# Designing a nanobody against a DUF1801 domain-containing protein

A phenylalanine projects from a helix of the target, a DUF1801 domain-containing protein from Pseudomonadota. Charged and polar residues flank its ring, and nearby a loop leads into another helix. This is the site the nanobody faces.

Target sequence: MTAPGVDALLRSVADGKLRQDCYFLVKLMQNVVGEPARVCGDSVLGFGSRPGRAAGAEGDFRLGFAPRRNEITLYLGGGLEGLETIVARLGKYRAGKACLHLKGLDGINPTVLQQLLVEANARARAG

Starting nanobody: QVQLQESGGGLVQAGGSLRLSCAASGNTSFIYMMGWYRQAPGKEREFVAAIDLLGTTDYADSVKGRFTISRDNAKNTVYLQMNSLKPEDTAVYYCASNRGRYWGQGTQVTVSS

All structures and outcomes here are computed rather than measured, so real binding may differ. Residues are numbered sequentially along each chain, not by an antibody scheme.

The phenylalanine is target F24, and at the start binder Y32, D52, L53 and L54 gather around it. Binder F30 lies along the target loop, while binder R99 and R101 reach target Q20 and D106, respectively. Each trial mutates the best design so far, called the reference, and is compared with it.

## L53W and T56S

What happens when CDR2 takes L53W and T56S? Predicted affinity increases, and this design becomes the reference.

Binder L53 rests against target F24 and P110. The larger tryptophan keeps both contacts and extends to target T111 and Q114. Binder T56 only grazes target K27, whereas serine lies against it and forms a hydrogen bond. Either the broader ring or the new bond could help, since the mutations arrive together.

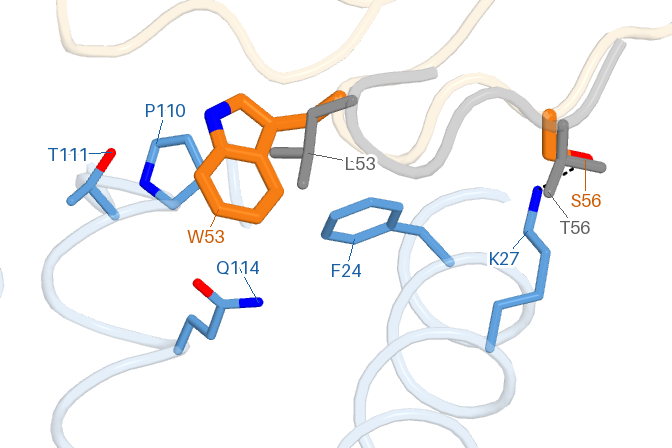
L53W and T56S, with old side chains in gray, new ones in orange, and target F24, K27, P110, T111 and Q114 in blue. The close-ups each come from a single predicted structure, whose polar contacts are dashed; the discussion ignores those that don't recur across predictions.

## F30Y and Y32H

How does CDR1 respond to the ring swaps F30Y and Y32H? The modelled interface deteriorates sharply.

Binder Y30 covers target G107, I108 and N109, as phenylalanine does. At binder position 32, the smaller histidine retains target L105 and P110 but loses the contact with F24 and the hydrogen bond to D21. The bond from binder S56 to target K27 also disappears. These losses may contribute, though neither mutation is tested alone.

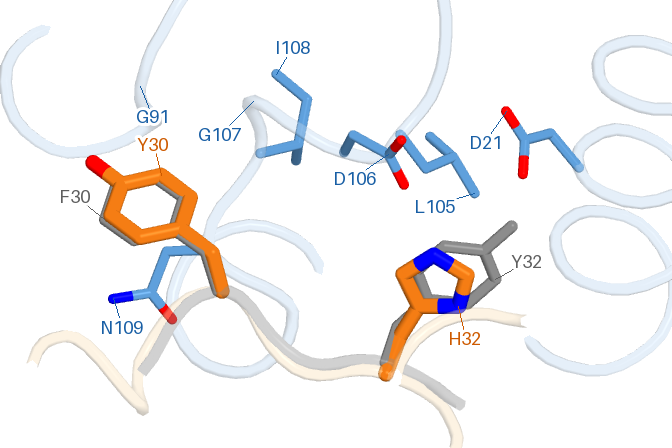
F30Y and Y32H beside target D21, L105, G107, I108 and N109.

## Y32K and R99H

What follows from Y32K in CDR1 with R99H in CDR3? There is a large decrease in predicted affinity.

In the reference, binder Y32 bonds to target D21 and touches F24, L105 and P110, while binder R99 lies against target K17 and Q20. The variant cannot be placed reliably on the target, so its contacts are unknown, as is each mutation's share of the loss.

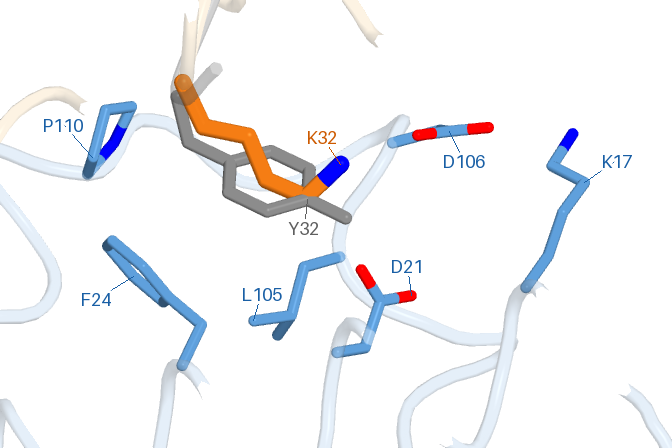
Y32K with target D21, F24, L105 and P110.

## F30A and D52N

How does the design fare with F30A in CDR1 and D52N in CDR2? Its predicted affinity decreases steeply.

Alanine removes the ring that covers target G107, I108 and N109. Asparagine keeps roughly the shape of binder D52 but lacks the charge for its salt bridge to target K27. No dependable binding arrangement emerges, and either loss could be responsible.

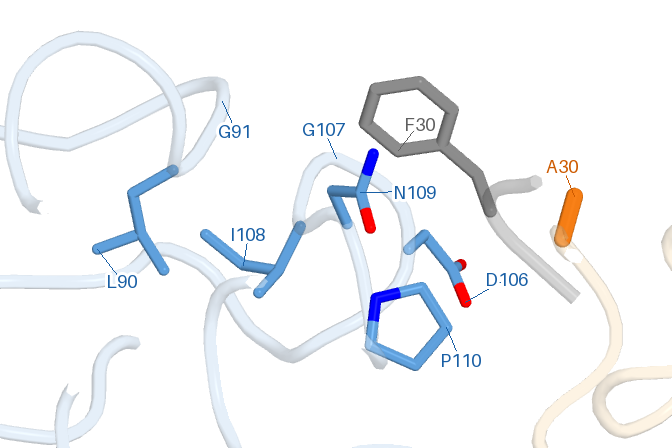
F30A next to target G107, I108 and N109.

## D52A

What does D52A do by itself? The modelled interface deteriorates greatly.

Binder D52 sits against target F24 and pairs with K27. Alanine is shorter and uncharged, and with it the nanobody's placement becomes uncertain. This single mutation suggests that an acid beside the target lysine helps anchor CDR2.

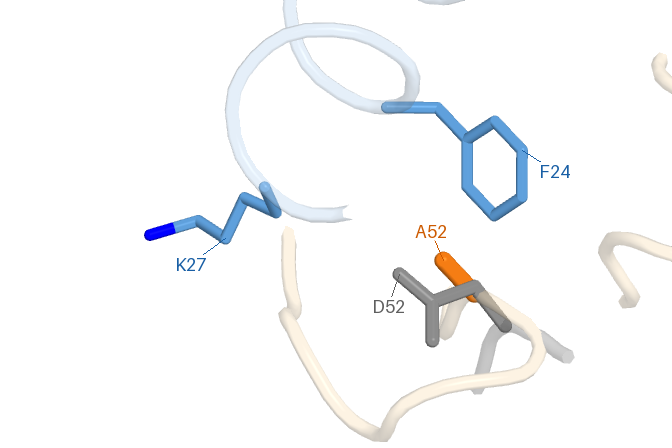
D52A with target F24 and K27.

## I31V

What is the effect of trimming a carbon from CDR1 with I31V? Predicted affinity decreases.

Isoleucine and valine both just brush target P110, so the contacts do not explain the difference.

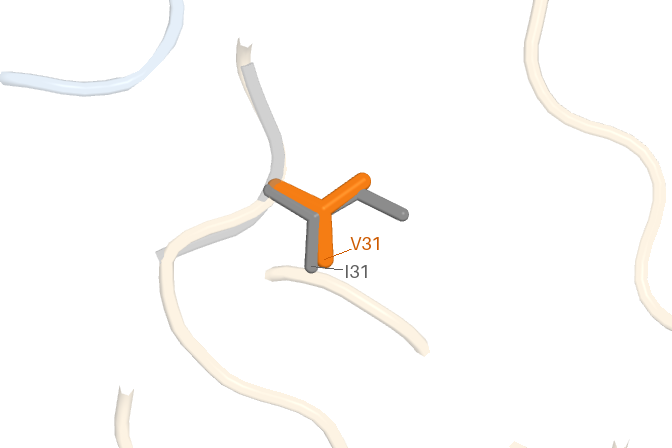
I31V, with no target residue near enough to be drawn.

## W53Y and R101Y

What comes of placing tyrosines in CDR2 and CDR3 through W53Y and R101Y? The modelled interface deteriorates.

Like tryptophan, binder Y53 touches target F24, P110 and T111. It adds hydrogen bonds to T111 and Q114 but no longer rests against the latter. Binder R101 has little contact with target D106, whereas Y101 leans on target K17 and D106 and bonds to D21. Extra hydrogen bonds need not pay, since polar groups give up water to form them, but the cause here remains open.

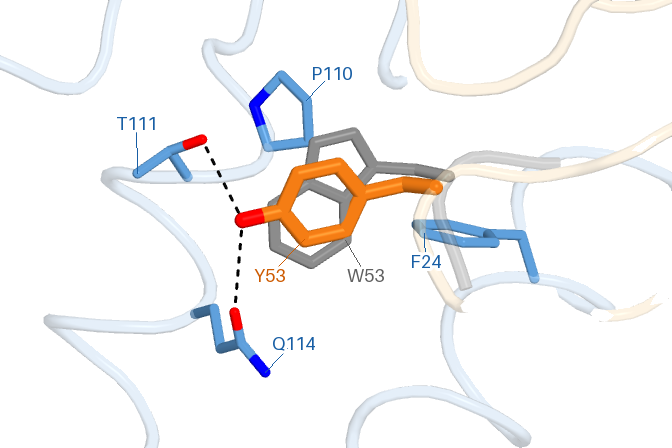
W53Y among target F24, P110, T111 and Q114.

## N98I

How does the polar-to-hydrophobic mutation N98I in CDR3 play out? Predicted affinity decreases by a wide margin.

Binder N98 only skims target D106, yet the isoleucine variant has no trustworthy placement. So light a contact does not account for the result, and an effect on the shape of CDR3 is one possibility.

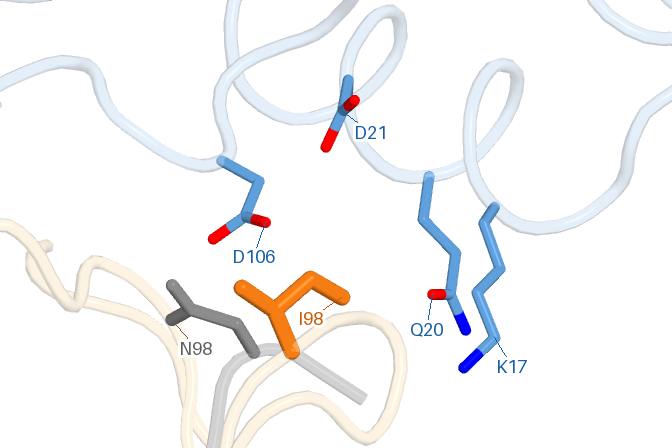
N98I near target K17, Q20, D21 and D106.

## W53L and L54Y

What if W53L and L54Y move the aromatic ring one place along CDR2? A severe deterioration of the modelled interface follows.

In the reference, binder W53 spans target F24, P110, T111 and Q114, and binder L54 fits against target F24, K27 and L28. The variant's position is too uncertain to assign contacts. Because the starting design accommodates L53, the bulkier Y54 is the likelier cause, although it is not isolated.

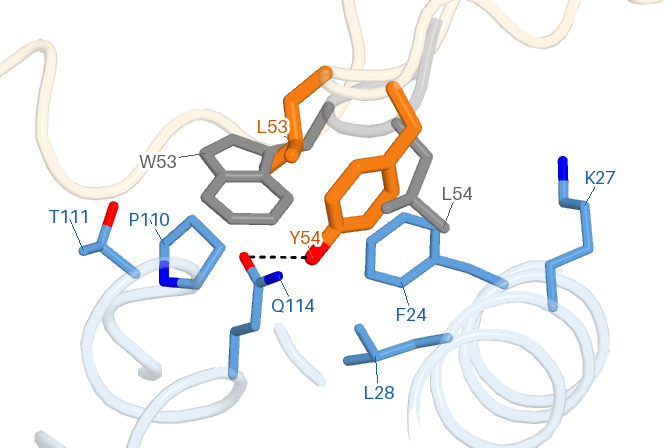
W53L and L54Y with target F24, K27, L28, P110, T111 and Q114.

## S29H and D52W

Where do S29H in CDR1 and D52W in CDR2 take the design? They bring a large decrease in predicted affinity.

Binder S29 hardly meets target N109 and P110, while binder D52 supplies the salt bridge to target K27. The variant does not dock convincingly. Given D52A, losing the acid could be enough, though a contribution from histidine cannot be excluded.

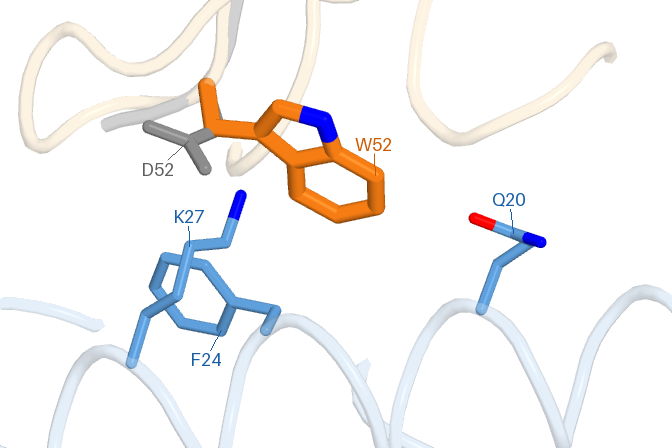
D52W, with the variant laid onto the reference pose, beside target Q20, F24 and K27.

## Y32D and N98S

What results from Y32D in CDR1 together with N98S in CDR3? Predicted affinity is about the same, and the reference stays.

The nanobody, however, adopts a different pose. Binder position 32 leaves the patch around target F24. Its aspartate forms a salt bridge with target R68, touches V44, and bonds to S43 and the backbone of D42 and S43, while lying close to the like charge of D42. Binder position 98 moves from the fringe of target D106 to touch D42 and bond to S43. The tie therefore says little about how these residues suit the original site.

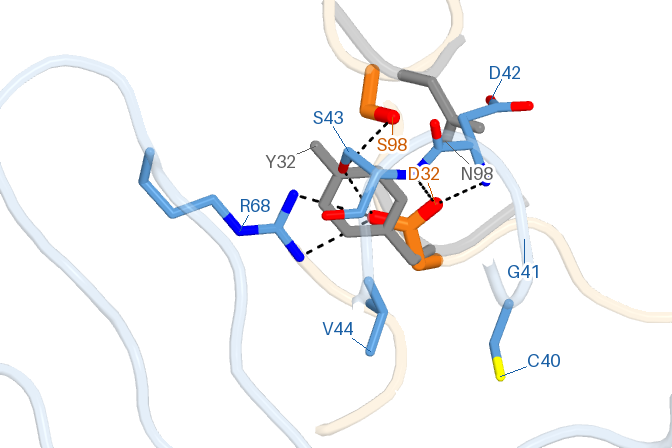
Y32D and N98S, with the old binder laid onto the new pose, beside target D42, S43, V44 and R68.

## M33Y

What does M33Y bring to CDR1? The modelled interface improves, making this the new reference.

Binder M33 has no consistent contact with the target. Tyrosine lies against target Q20 and hydrogen-bonds to D21. Other residues adjust: binder Y32 gives up target D21 to touch I108 and bond to its backbone, and binder R99 gains a salt bridge with target D21. The benefit plausibly comes from this wider polar network.

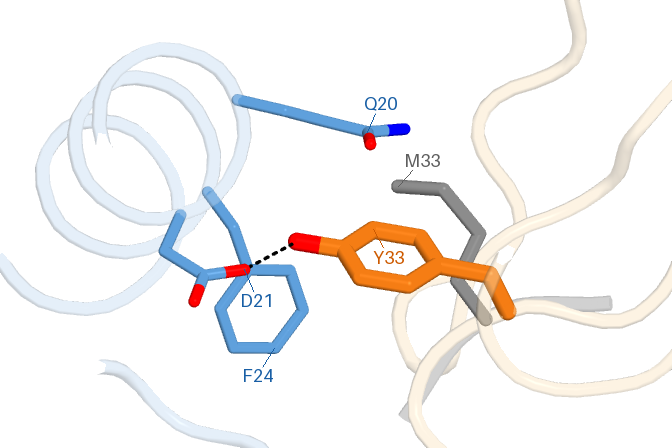
M33Y facing target Q20, D21 and F24.

## S29E

How does adding a negative charge to CDR1 with S29E turn out? Predicted affinity holds roughly steady, and the mutation is not kept.

Glutamate, like serine, makes only glancing contact with target N109 and P110, and it finds no charged partner.

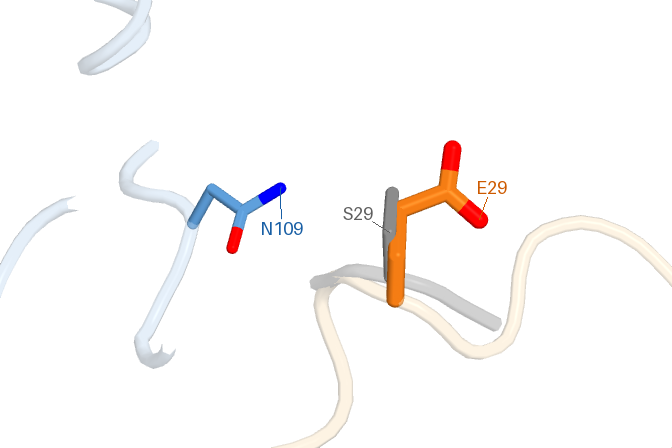
S29E near target N109.

## Y33F

What happens when Y33F removes a hydroxyl from CDR1? Predicted affinity decreases.

Phenylalanine cannot make the hydrogen bond to target D21, and it only brushes Q20, D21 and F24. The hydroxyl of binder Y33 therefore appears both to supply a bond and to hold the ring against the helix.

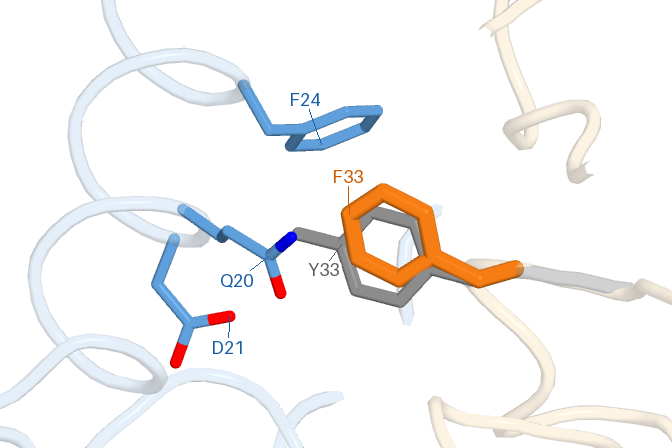
Y33F with target Q20, D21 and F24.

## Y32T

What is the result of Y32T, which puts a small polar residue in CDR1? Predicted affinity increases, and the mutation joins the reference.

Binder Y32 touches target F24, L105, I108 and P110 and bonds to the I108 backbone. Threonine keeps only F24, while binder R99 gains a hydrogen bond to the backbone of target K17. The local contacts do not explain the gain. With binder Y33 now serving target D21, a smaller neighbour may let the nanobody settle better against the helix.

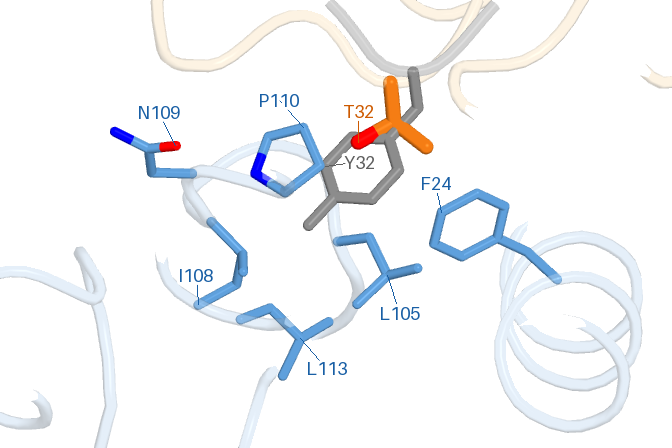
Y32T among target F24, L105, I108 and P110.

## D52R

What does the charge reversal D52R do in CDR2? The modelled interface deteriorates drastically.

Aspartate pairs with target K27, whereas arginine would bring a longer, positive side chain toward that lysine. No reliable complex is predicted. Repulsion may add to the harm, but the missing negative charge is what every replacement of binder D52 shares.

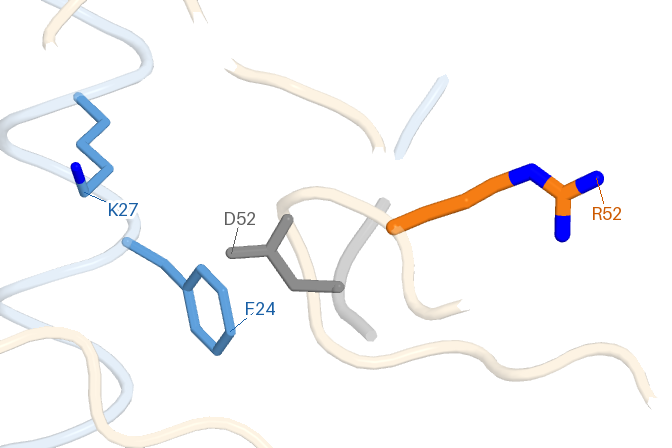
D52R beside target F24 and K27.

## S29D

How does the short acid introduced by S29D fare in CDR1? The modelled interface is essentially unchanged, so serine stays.

Both residues merely graze target N109 and P110, which suggests that this position lies at the rim of the interface.

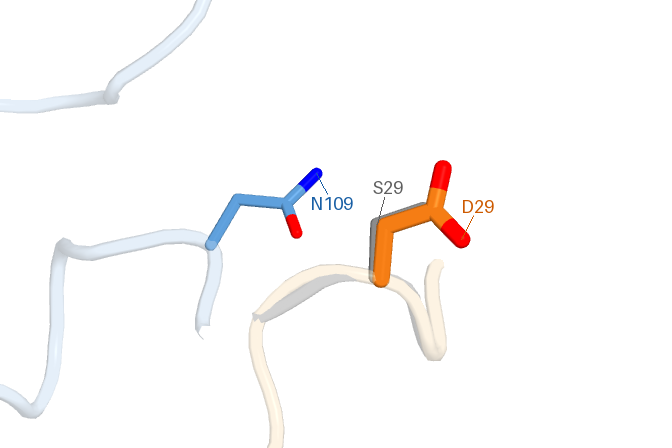
S29D next to target N109.

## The design with Y32T, M33Y, L53W and T56S

The best design overall carries these four mutations. Its predicted affinity is far higher than that of the starting nanobody, and its interface is modelled with confidence.

Final nanobody: QVQLQESGGGLVQAGGSLRLSCAASGNTSFITYMGWYRQAPGKEREFVAAIDWLGSTDYADSVKGRFTISRDNAKNTVYLQMNSLKPEDTAVYYCASNRGRYWGQGTQVTVSS

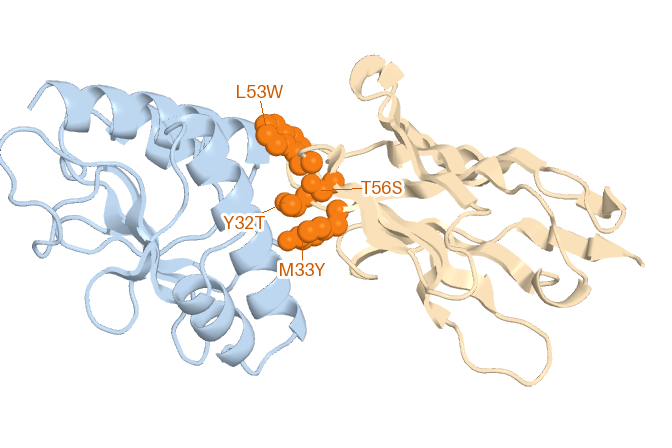
The whole final complex, with the target in pale blue, the binder in pale orange and the side chains that differ from the start as orange spheres.

## What this target wants from a binder

The predictions favor surrounding target F24 with binder T32, D52, W53 and L54. The clearest preference is for aspartate at binder position 52, opposite target K27. A broad ring at 53 and a serine at 56 that bonds to the same lysine are favored as a pair. Binder L54 and F30 provide hydrophobic cover for the helix and loop, respectively, though neither is tested alone.

Toward target Q20 and D21, the models favor a hydroxyl-bearing ring at binder position 33 and, alongside it, a small threonine at 32. Binder R99 completes this polar region through salt bridges to target D21 and D106, and binder R101 bonds to the D106 backbone.

Binder position 29 tolerates serine or either acid. The predictions argue against removing the charge at 52, dropping the hydroxyl at 33, shortening I31 or putting isoleucine at 98, even though those last two positions scarcely meet the target.